Student: The target is a bacterial Ig-like domain-containing protein from Muribaculum, possibly just one domain of it.

Target sequence: MASKRHISNSPYILFDGPSKPTPISRLVDSVVELQAVTLQPESSSFSVNSGVAAFTLTNDSERNIEFGVRYLIGFKGSDGIWYRLPHPGIWEDMGIVIKPTGKYTIKAALNPKLNRNKPGTYRLYKQIQFTDEEAPVWLMTEFRLE

Starting binder: QRFEIELPGVTIYFNDLRTVRREIRRLKKEGFSEKEAKEGIKKAVRELVKELSPQEVSRILKENVVEVVKNGGNVDHILSQ

In silico complex, binder last:
């Protein structure tokens, strides 16, 4: 008889009980910090019951940046490993270009009814590309749920 | 083929031409020319993104394009539900 695993503070385990969460390290191999492109949460923290967390992506470079609507949210497990918060549904095949000096607000769904989010440390991962380059990069910013 | 919507400092685009073509076709059945349908969708997107994510905008257009375009992107009655 298989026993149920102990439920940790990880919101993924509560939502997707029979499956282990996917570590962010399997999805994002490295993140970068850029001097002229910044990704910052609009608040130092959001409620565990928030449906949305907002982030400002600012392009202070002289180049266009481009990205799709996909993002990843990671949460820090009790084991210190970052795990992916699931995203229900299909990512629309849309994109955004931010021109020099432009900015754009990413509204990231937290899905509190599905994930049963817990207080703790979370990360938003966003893949972007300079339009004059072929290699995209991952940006990351931390936020808290309280 | 992209369907591009220009905003100050930002361009939003759709890569899925079938979705945009379907919405244009629905508007043409309502009497819009192709040019009017395209511009109506662009105006609606510009208004909708003031409050909604691109994911939400795409969903609203897929479900309601005729009503949304006729109201210039005003969906208060839909969002208040």
């Amino acid at each position: 008889m298989a026993s149920k695993r102990h439920i940790s503070n990880s919101p993924y385990i509560l939502f997707d009980g029979p499956s282990k969460p996917t570590p962010i390290s399997r999805l994002v191999d490295s993140v970068v910090e850029l001097q002229a492109v910044t990704l910052q949460p609009e608040s130092s923290s959001f409620s565990v019951n928030s449906g949305v967390a907002a982030f400002t992506l600012t392009n202070d470079s002289e180049r266009n940046i481009e990205f799709g609507v996909r993002y990843l949210i990671g949460f820090k497990g009790s084991d210190g490993i970052w795990y992916r918060l699931p995203h229900p549904g299909i990512w629309e095949d849309m994109g955004i270009v931010i021109k020099p000096t432009g900015k754009y607000t990413i509204k990231a769904a937290l899905n509190p009814k599905l994930n049963r989010n817990k207080p703790g440390t979370y990360r938003l991962y966003k893949q972007i590309q300079f339009t004059d380059e072929e290699a995209p990069v991952w940006l990351m910013t931390e936020f808290r749920l309280e | 083929q992209r369907f591009e919507i220009e905003l100050p400092g930002v361009t939003i685009y759709f890569n899925d031409l079938r979705t945009v073509r379907r919405e244009i076709r629905r508007l043409k059945k309502e009497g819009f020319s192709e040019k009017e349908a395209k511009e109506g969708i662009k105006k609606a997107v510009r208004e909708l993104v003031k409050e909604l994510s691109p994911q939400e905008v795409s969903r609203i257009l897929k479900e309601n394009v005729v009503e949304v375009v006729k109201n210039g992107g005003n969906v208060d009655h839909i969002l208040s539900q």

All structures and binding effects here are computed by a model, not measured.

In the first round, the binder's Phe14, on its second strand, rests against the target's Met94. Should F14T go into affinity maturation?

Tutor: No, it is predicted to undermine binding severely, and the model finds no reliable pose. Small, polar threonine probably cannot replace the ring's hydrophobic contact.

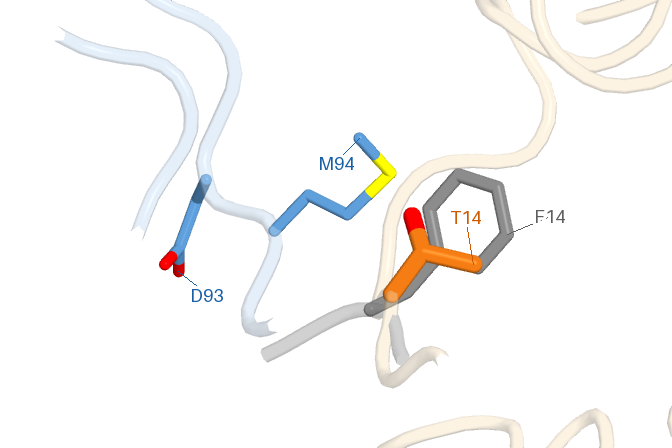
F14T beside target Asp93 and Met94, with the old side chain gray, the new one orange and target residues blue. Throughout, dashed lines are the polar contacts of just the one model drawn; a bond that most other predictions lack is treated as absent in the text.

Student: The binder's loop residue Ser53 only grazes target Lys107. How does binding shift, if at all, with S53G?

Tutor: Predicted binding shifts sharply downward. Glycine makes no lasting target contact, and the binder loses backbone hydrogen bonds from Glu51 to target Lys107 and from Asn15 to target Asp93, though Asn15 gains another bond there. Serine may steady the loop leading into the third helix.

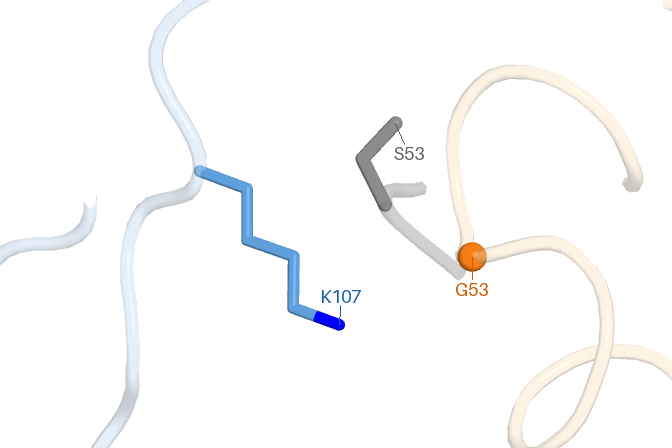
S53G near target Lys107.

Student: On that helix, Ser58 hydrogen-bonds to target Glu92, and Lys62 forms a salt bridge with it. I'm worried S58H with K62Y might wreck binding. Should I be?

Tutor: Yes, binding is predicted to worsen greatly. His58 keeps a bond to Glu92 and touches target Met94, but Tyr62 finds no steady partner, and binder Gln55 loses its bonds to the target backbone. The missing salt bridge may matter, though neither mutation is tested alone.

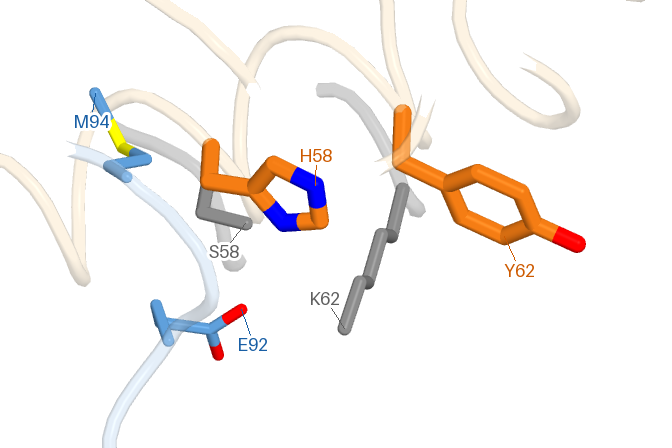
S58H and K62Y with target Glu92 and Met94.

Student: Ile12, on the binder's second strand, just brushes target Met94, Gly95 and Ile96. Does I12T compromise recognition?

Tutor: Yes, heavily in the prediction, with no dependable pose left. Such light contacts hardly explain that; perhaps isoleucine supports the binder's own core.

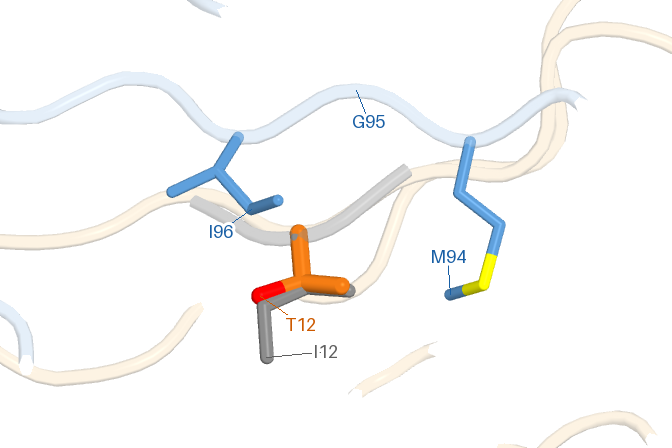
I12T beside target Met94, Gly95 and Ile96.

Student: Near the binder's N-terminus, Arg2 makes a salt bridge with target Glu66. Is R2Y worth taking forward?

Tutor: No, it is expected to weaken binding. Tyr2 has no consistent target contact, and binder Tyr13 also loses its hydrogen bond and packing with Glu66. The positive charge likely helps hold this acidic side chain in place.

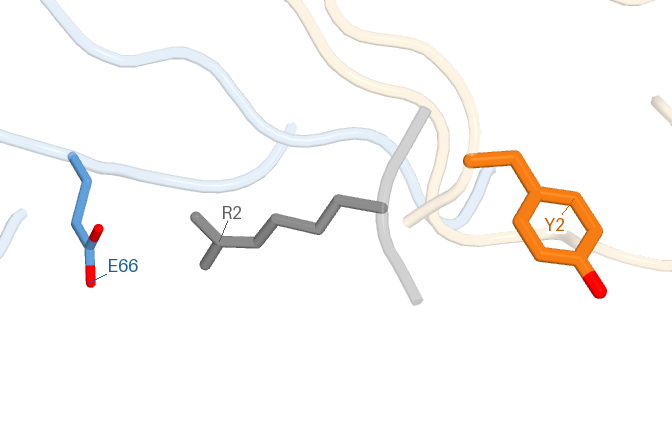
R2Y near target Glu66.

Student: Binder Asn15, just past the second strand, packs against target Asp93 and hydrogen-bonds to it through both backbone and side chain. How does binding shift with N15F?

Tutor: Predicted binding hardly shifts, so asparagine stays. Phenylalanine keeps the backbone bond and spreads onto target Met94 and Gly95, perhaps offsetting the lost side-chain bond.

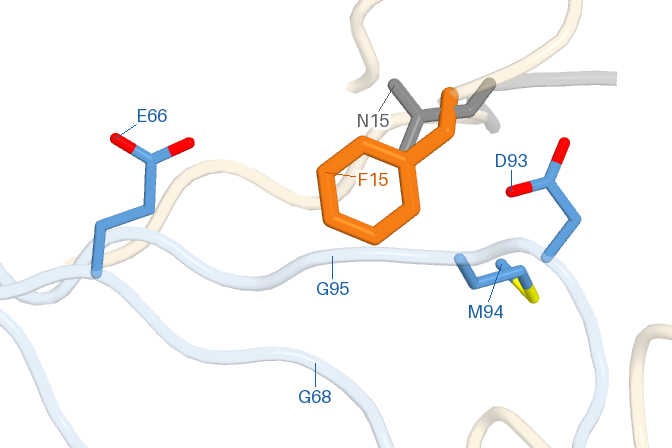
N15F with target Asp93, Met94 and Gly95.

Student: Gly9, in the loop before that strand, shares a backbone hydrogen bond with target Lys99. Should I worry about G9W?

Tutor: Yes, binding is predicted to worsen. The bond survives and tryptophan reaches target Gly102, so the contacts don't explain it. The loop may need a backbone shape that glycine adopts more easily.

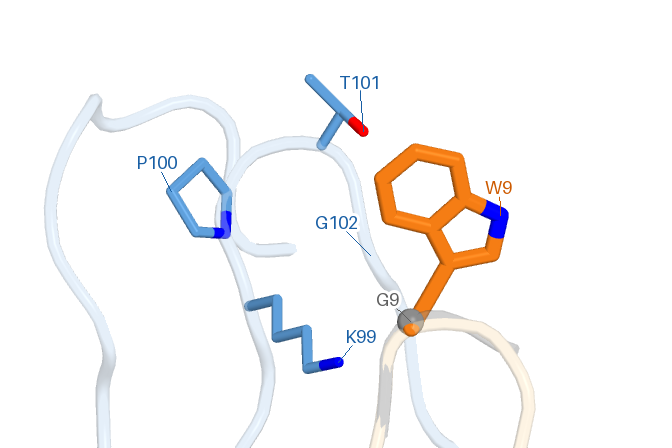
G9W beside target Lys99, Pro100, Thr101 and Gly102.

Student: Next along the binder, Val10 lightly touches target Ile96, Val97, Lys103 and Tyr104. Does V10W compromise recognition?

Tutor: No, modelled recognition is about the same, and valine stays. Tryptophan packs against target Ile96 and Tyr104, while the binder's third helix trades some contacts for others. There seems to be room for bulk, but little reward.

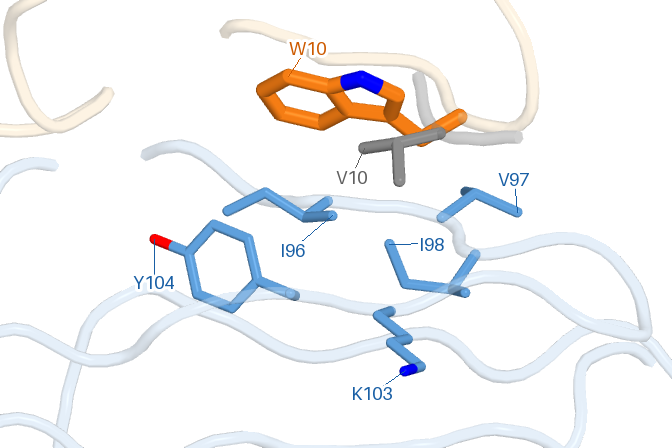
V10W with target Ile96, Val97 and Tyr104.

Student: Back to the binder's Gly9, bonded to target Lys99, and Phe14, against target Met94. Should G9A with F14D go forward?

Tutor: No, the pair is predicted to damage binding badly, leaving no credible pose. A charge replacing the hydrophobic ring is a plausible cause, but alanine may also strain the loop.

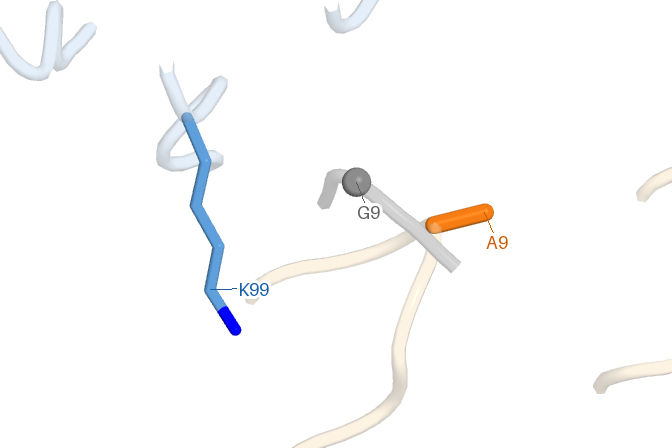
G9A near target Lys99, with the variant laid onto the earlier design's pose.

Student: On the binder's third helix, Gln55 hydrogen-bonds to the backbone of target Ile90 and Glu92 and packs against Trp91 and Glu92. Ser58 also bonds to Glu92. What do Q55H and S58I do together?

Tutor: They shift predicted binding downward. His55 only skims Glu92, and Ile58 rests against it without a hydrogen bond. Both positions lose polar contacts, so either could be responsible.

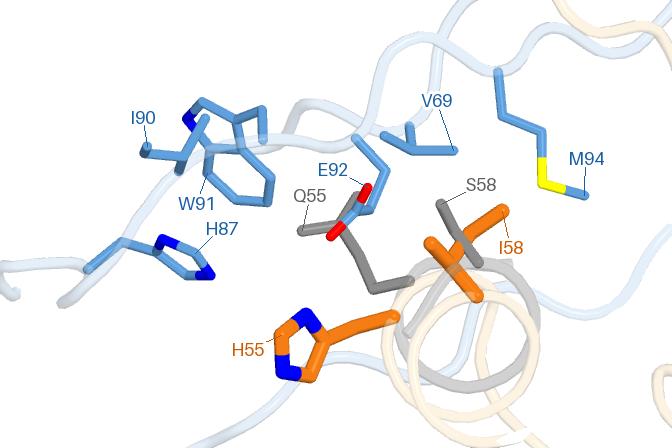
Q55H and S58I with target Ile90, Trp91 and Glu92.

Student: Now Q55I alone replaces that glutamine, which bonds to the target's loop backbone. Might it wreck binding?

Tutor: Yes, a large loss is predicted. Isoleucine packs against target Val69 and Trp91, but its side chain cannot hydrogen-bond. Hydrophobic contact seems a poor substitute for the amide's bonds.

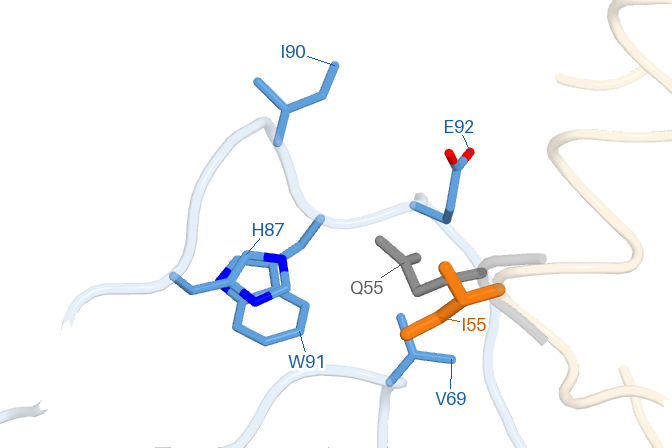
Q55I with target Val69, Ile90, Trp91 and Glu92.

Student: Binder Asn15 still has its backbone and side-chain bonds to target Asp93. Does N15R compromise recognition?

Tutor: No, predicted recognition improves, making this the best design so far. Arg15 keeps the backbone bond and packs against target Asp93 and Met94, while binder Asp16 gains a backbone bond to Asp93. Phenylalanine also reached Met94 without benefit, so the new bond or the positive charge beside these acids may be the difference, although Arg15 shows no salt bridge.

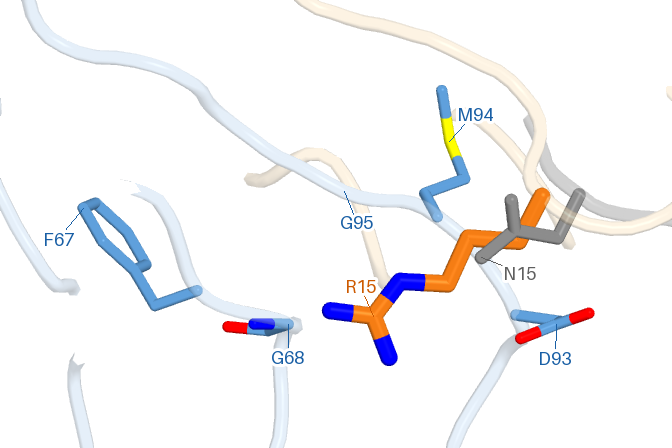
N15R with target Asp93, Met94 and Gly95.

Student: With Arg15 carried forward, binder Lys62 packs against target Glu92 and forms a salt bridge with it. Should K62N join the design?

Tutor: No, it is expected to undermine binding. Short, neutral asparagine scarcely reaches Glu92, suggesting that this position needs lysine's length and charge.

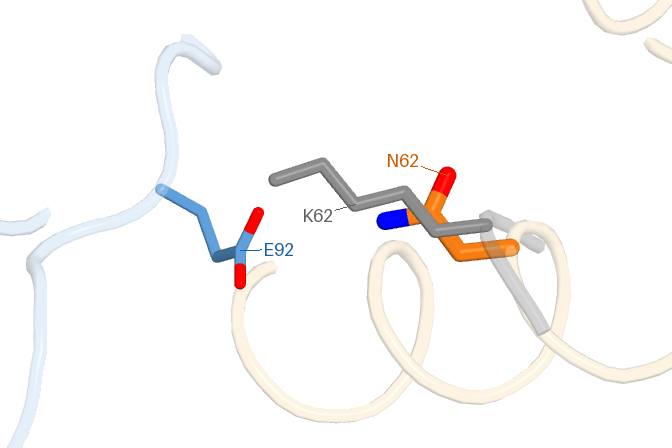
K62N near target Glu92.

Student: Binder Gln55 now packs against target Val69, Trp91 and Glu92, still bonding to the Ile90 and Glu92 backbone. How does binding shift with Q55R?

Tutor: Steeply downward, in the model. Arginine keeps the Ile90 bond but loses the Glu92 bond and the Val69 and Trp91 packing. Binder Pro54 also slips off target Ile96 and Tyr104. Glutamine's precise fit apparently matters more than a charge opposite to Glu92's.

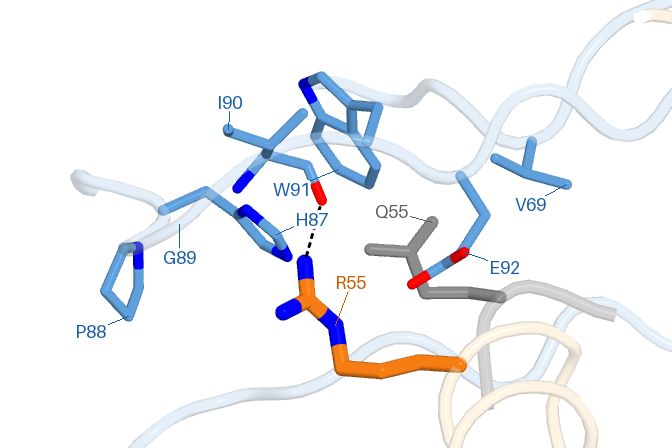
Q55R with target Val69, Ile90, Trp91 and Glu92.

Student: The binder's Gly9 and Thr11 make backbone bonds to target Lys99 and Val97, respectively. Should G9A with T11A worry me?

Tutor: Yes, binding is predicted to be far worse, with no trustworthy pose. Alanine can make the same backbone bonds, but it might distort the loop at 9 or favor a strand less at 11. This round cannot separate the two.

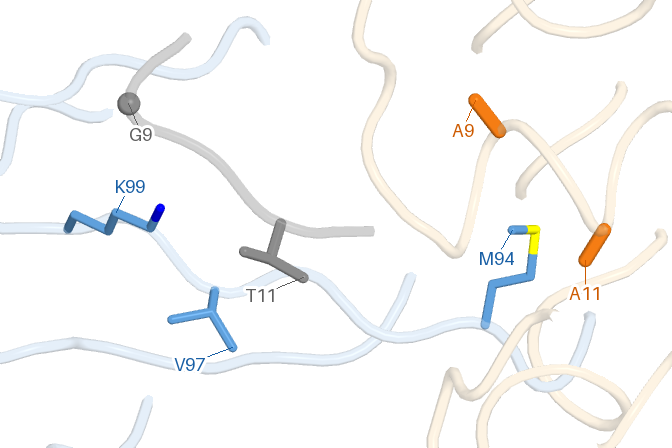
G9A and T11A near target Val97 and Lys99, with the variant laid onto the earlier design's pose.

Student: Binder Gln55 bonds to the target's Ile90 and Glu92 backbone, while Ser58 bonds to Glu92 and touches Met94. Do Q55K and S58F compromise recognition?

Tutor: Yes, predicted recognition falls greatly. Both new residues pack against Glu92, and Phe58 against Met94, but the hydrogen bonds vanish. Binder Arg15 gains a salt bridge to target Asp93 while losing its backbone bond, which suggests that the pair pushes the binder out of position.

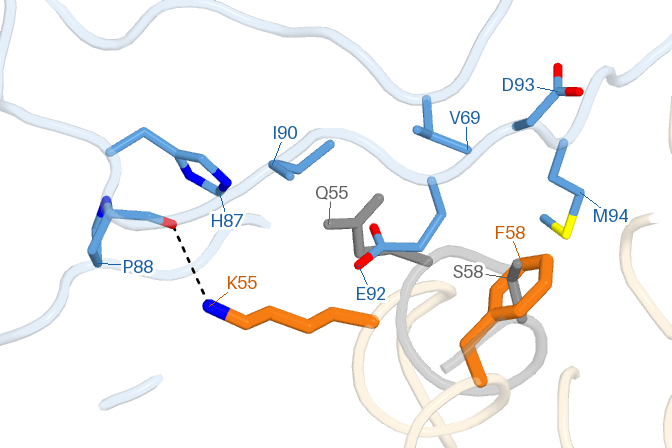
Q55K and S58F with target Ile90, Glu92, Asp93 and Met94.

Student: Binder Thr11 pairs with the backbone of target Val97, and Pro54, on the third helix, sits against target Met94, Ile96 and Tyr104. Should T11I with P54L go forward?

Tutor: Yes, they are predicted to boost binding, giving a new best design so far. Ile11 keeps the backbone bond and adds packing against target Lys99, while Leu54 covers target Val69, Met94 and Ile96. Better hydrophobic contact is a likely reason, though the credit cannot be divided.

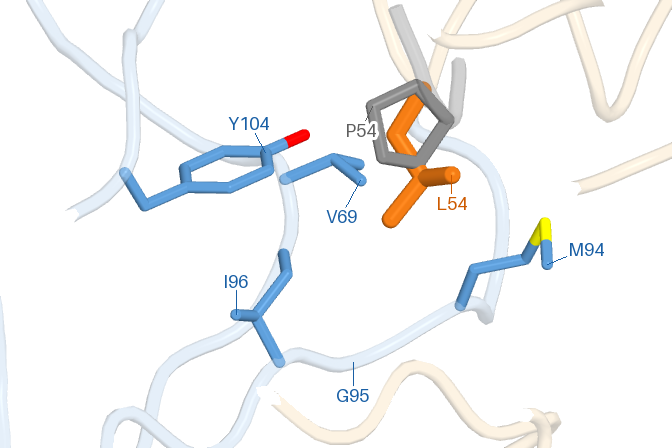
P54L with target Val69, Met94, Ile96 and Tyr104.

Student: In that design, Ile11 bonds to target Val97 and leans on Lys99. How does binding shift with I11L?

Tutor: Predicted binding barely moves, so isoleucine stays. Leucine keeps the backbone bond and packs against Val97 instead, while binder Val10 loses contact with target Ile98. Either hydrophobic shape seems acceptable.

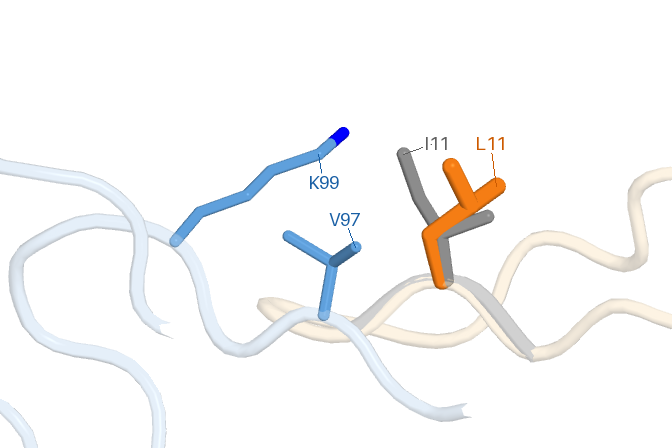
I11L with target Val97 and Lys99.

Student: Which design is best overall?

Tutor: The one carrying T11I, N15R and P54L. It is predicted to bind far better than the start, and the model is confident in its interface.

Final binder: QRFEIELPGVIIYFRDLRTVRREIRRLKKEGFSEKEAKEGIKKAVRELVKELSLQEVSRILKENVVEVVKNGGNVDHILSQ

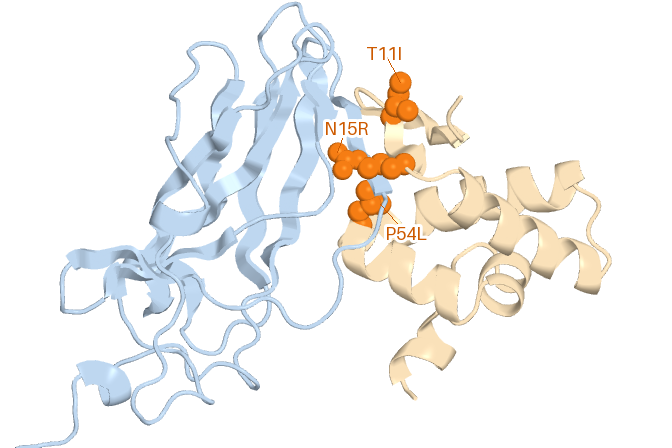
The final complex, with the target pale blue, the binder pale orange and the side chains that differ from the start as orange spheres.

Student: So what does this target want from a binder?

Tutor: The predictions favor a strand paired along the target's edge, with binder positions 9, 11, 13 and 15 making backbone bonds to target Lys99, Val97, Gly95 and Asp93. Along that stretch they favor glycine at 9, isoleucine or leucine at 11, and arginine at 15. Binder Phe14 and Leu54 cover the hydrophobic surface around target Met94.

The target's acidic residues suit polar partners: binder Arg2 and Tyr13 for Glu66, and Ser58, Arg59 and Lys62 for Glu92. Position 55 favors glutamine, which bonds to the target's loop backbone; every variant replacing it is predicted to bind worse.

The predictions argue against small polar residues at binder positions 12 and 14, bulk at 9, and removing the charges at 2 and 62. They also favor keeping Ser53, which hardly touches the target but may help hold the binding surface in shape.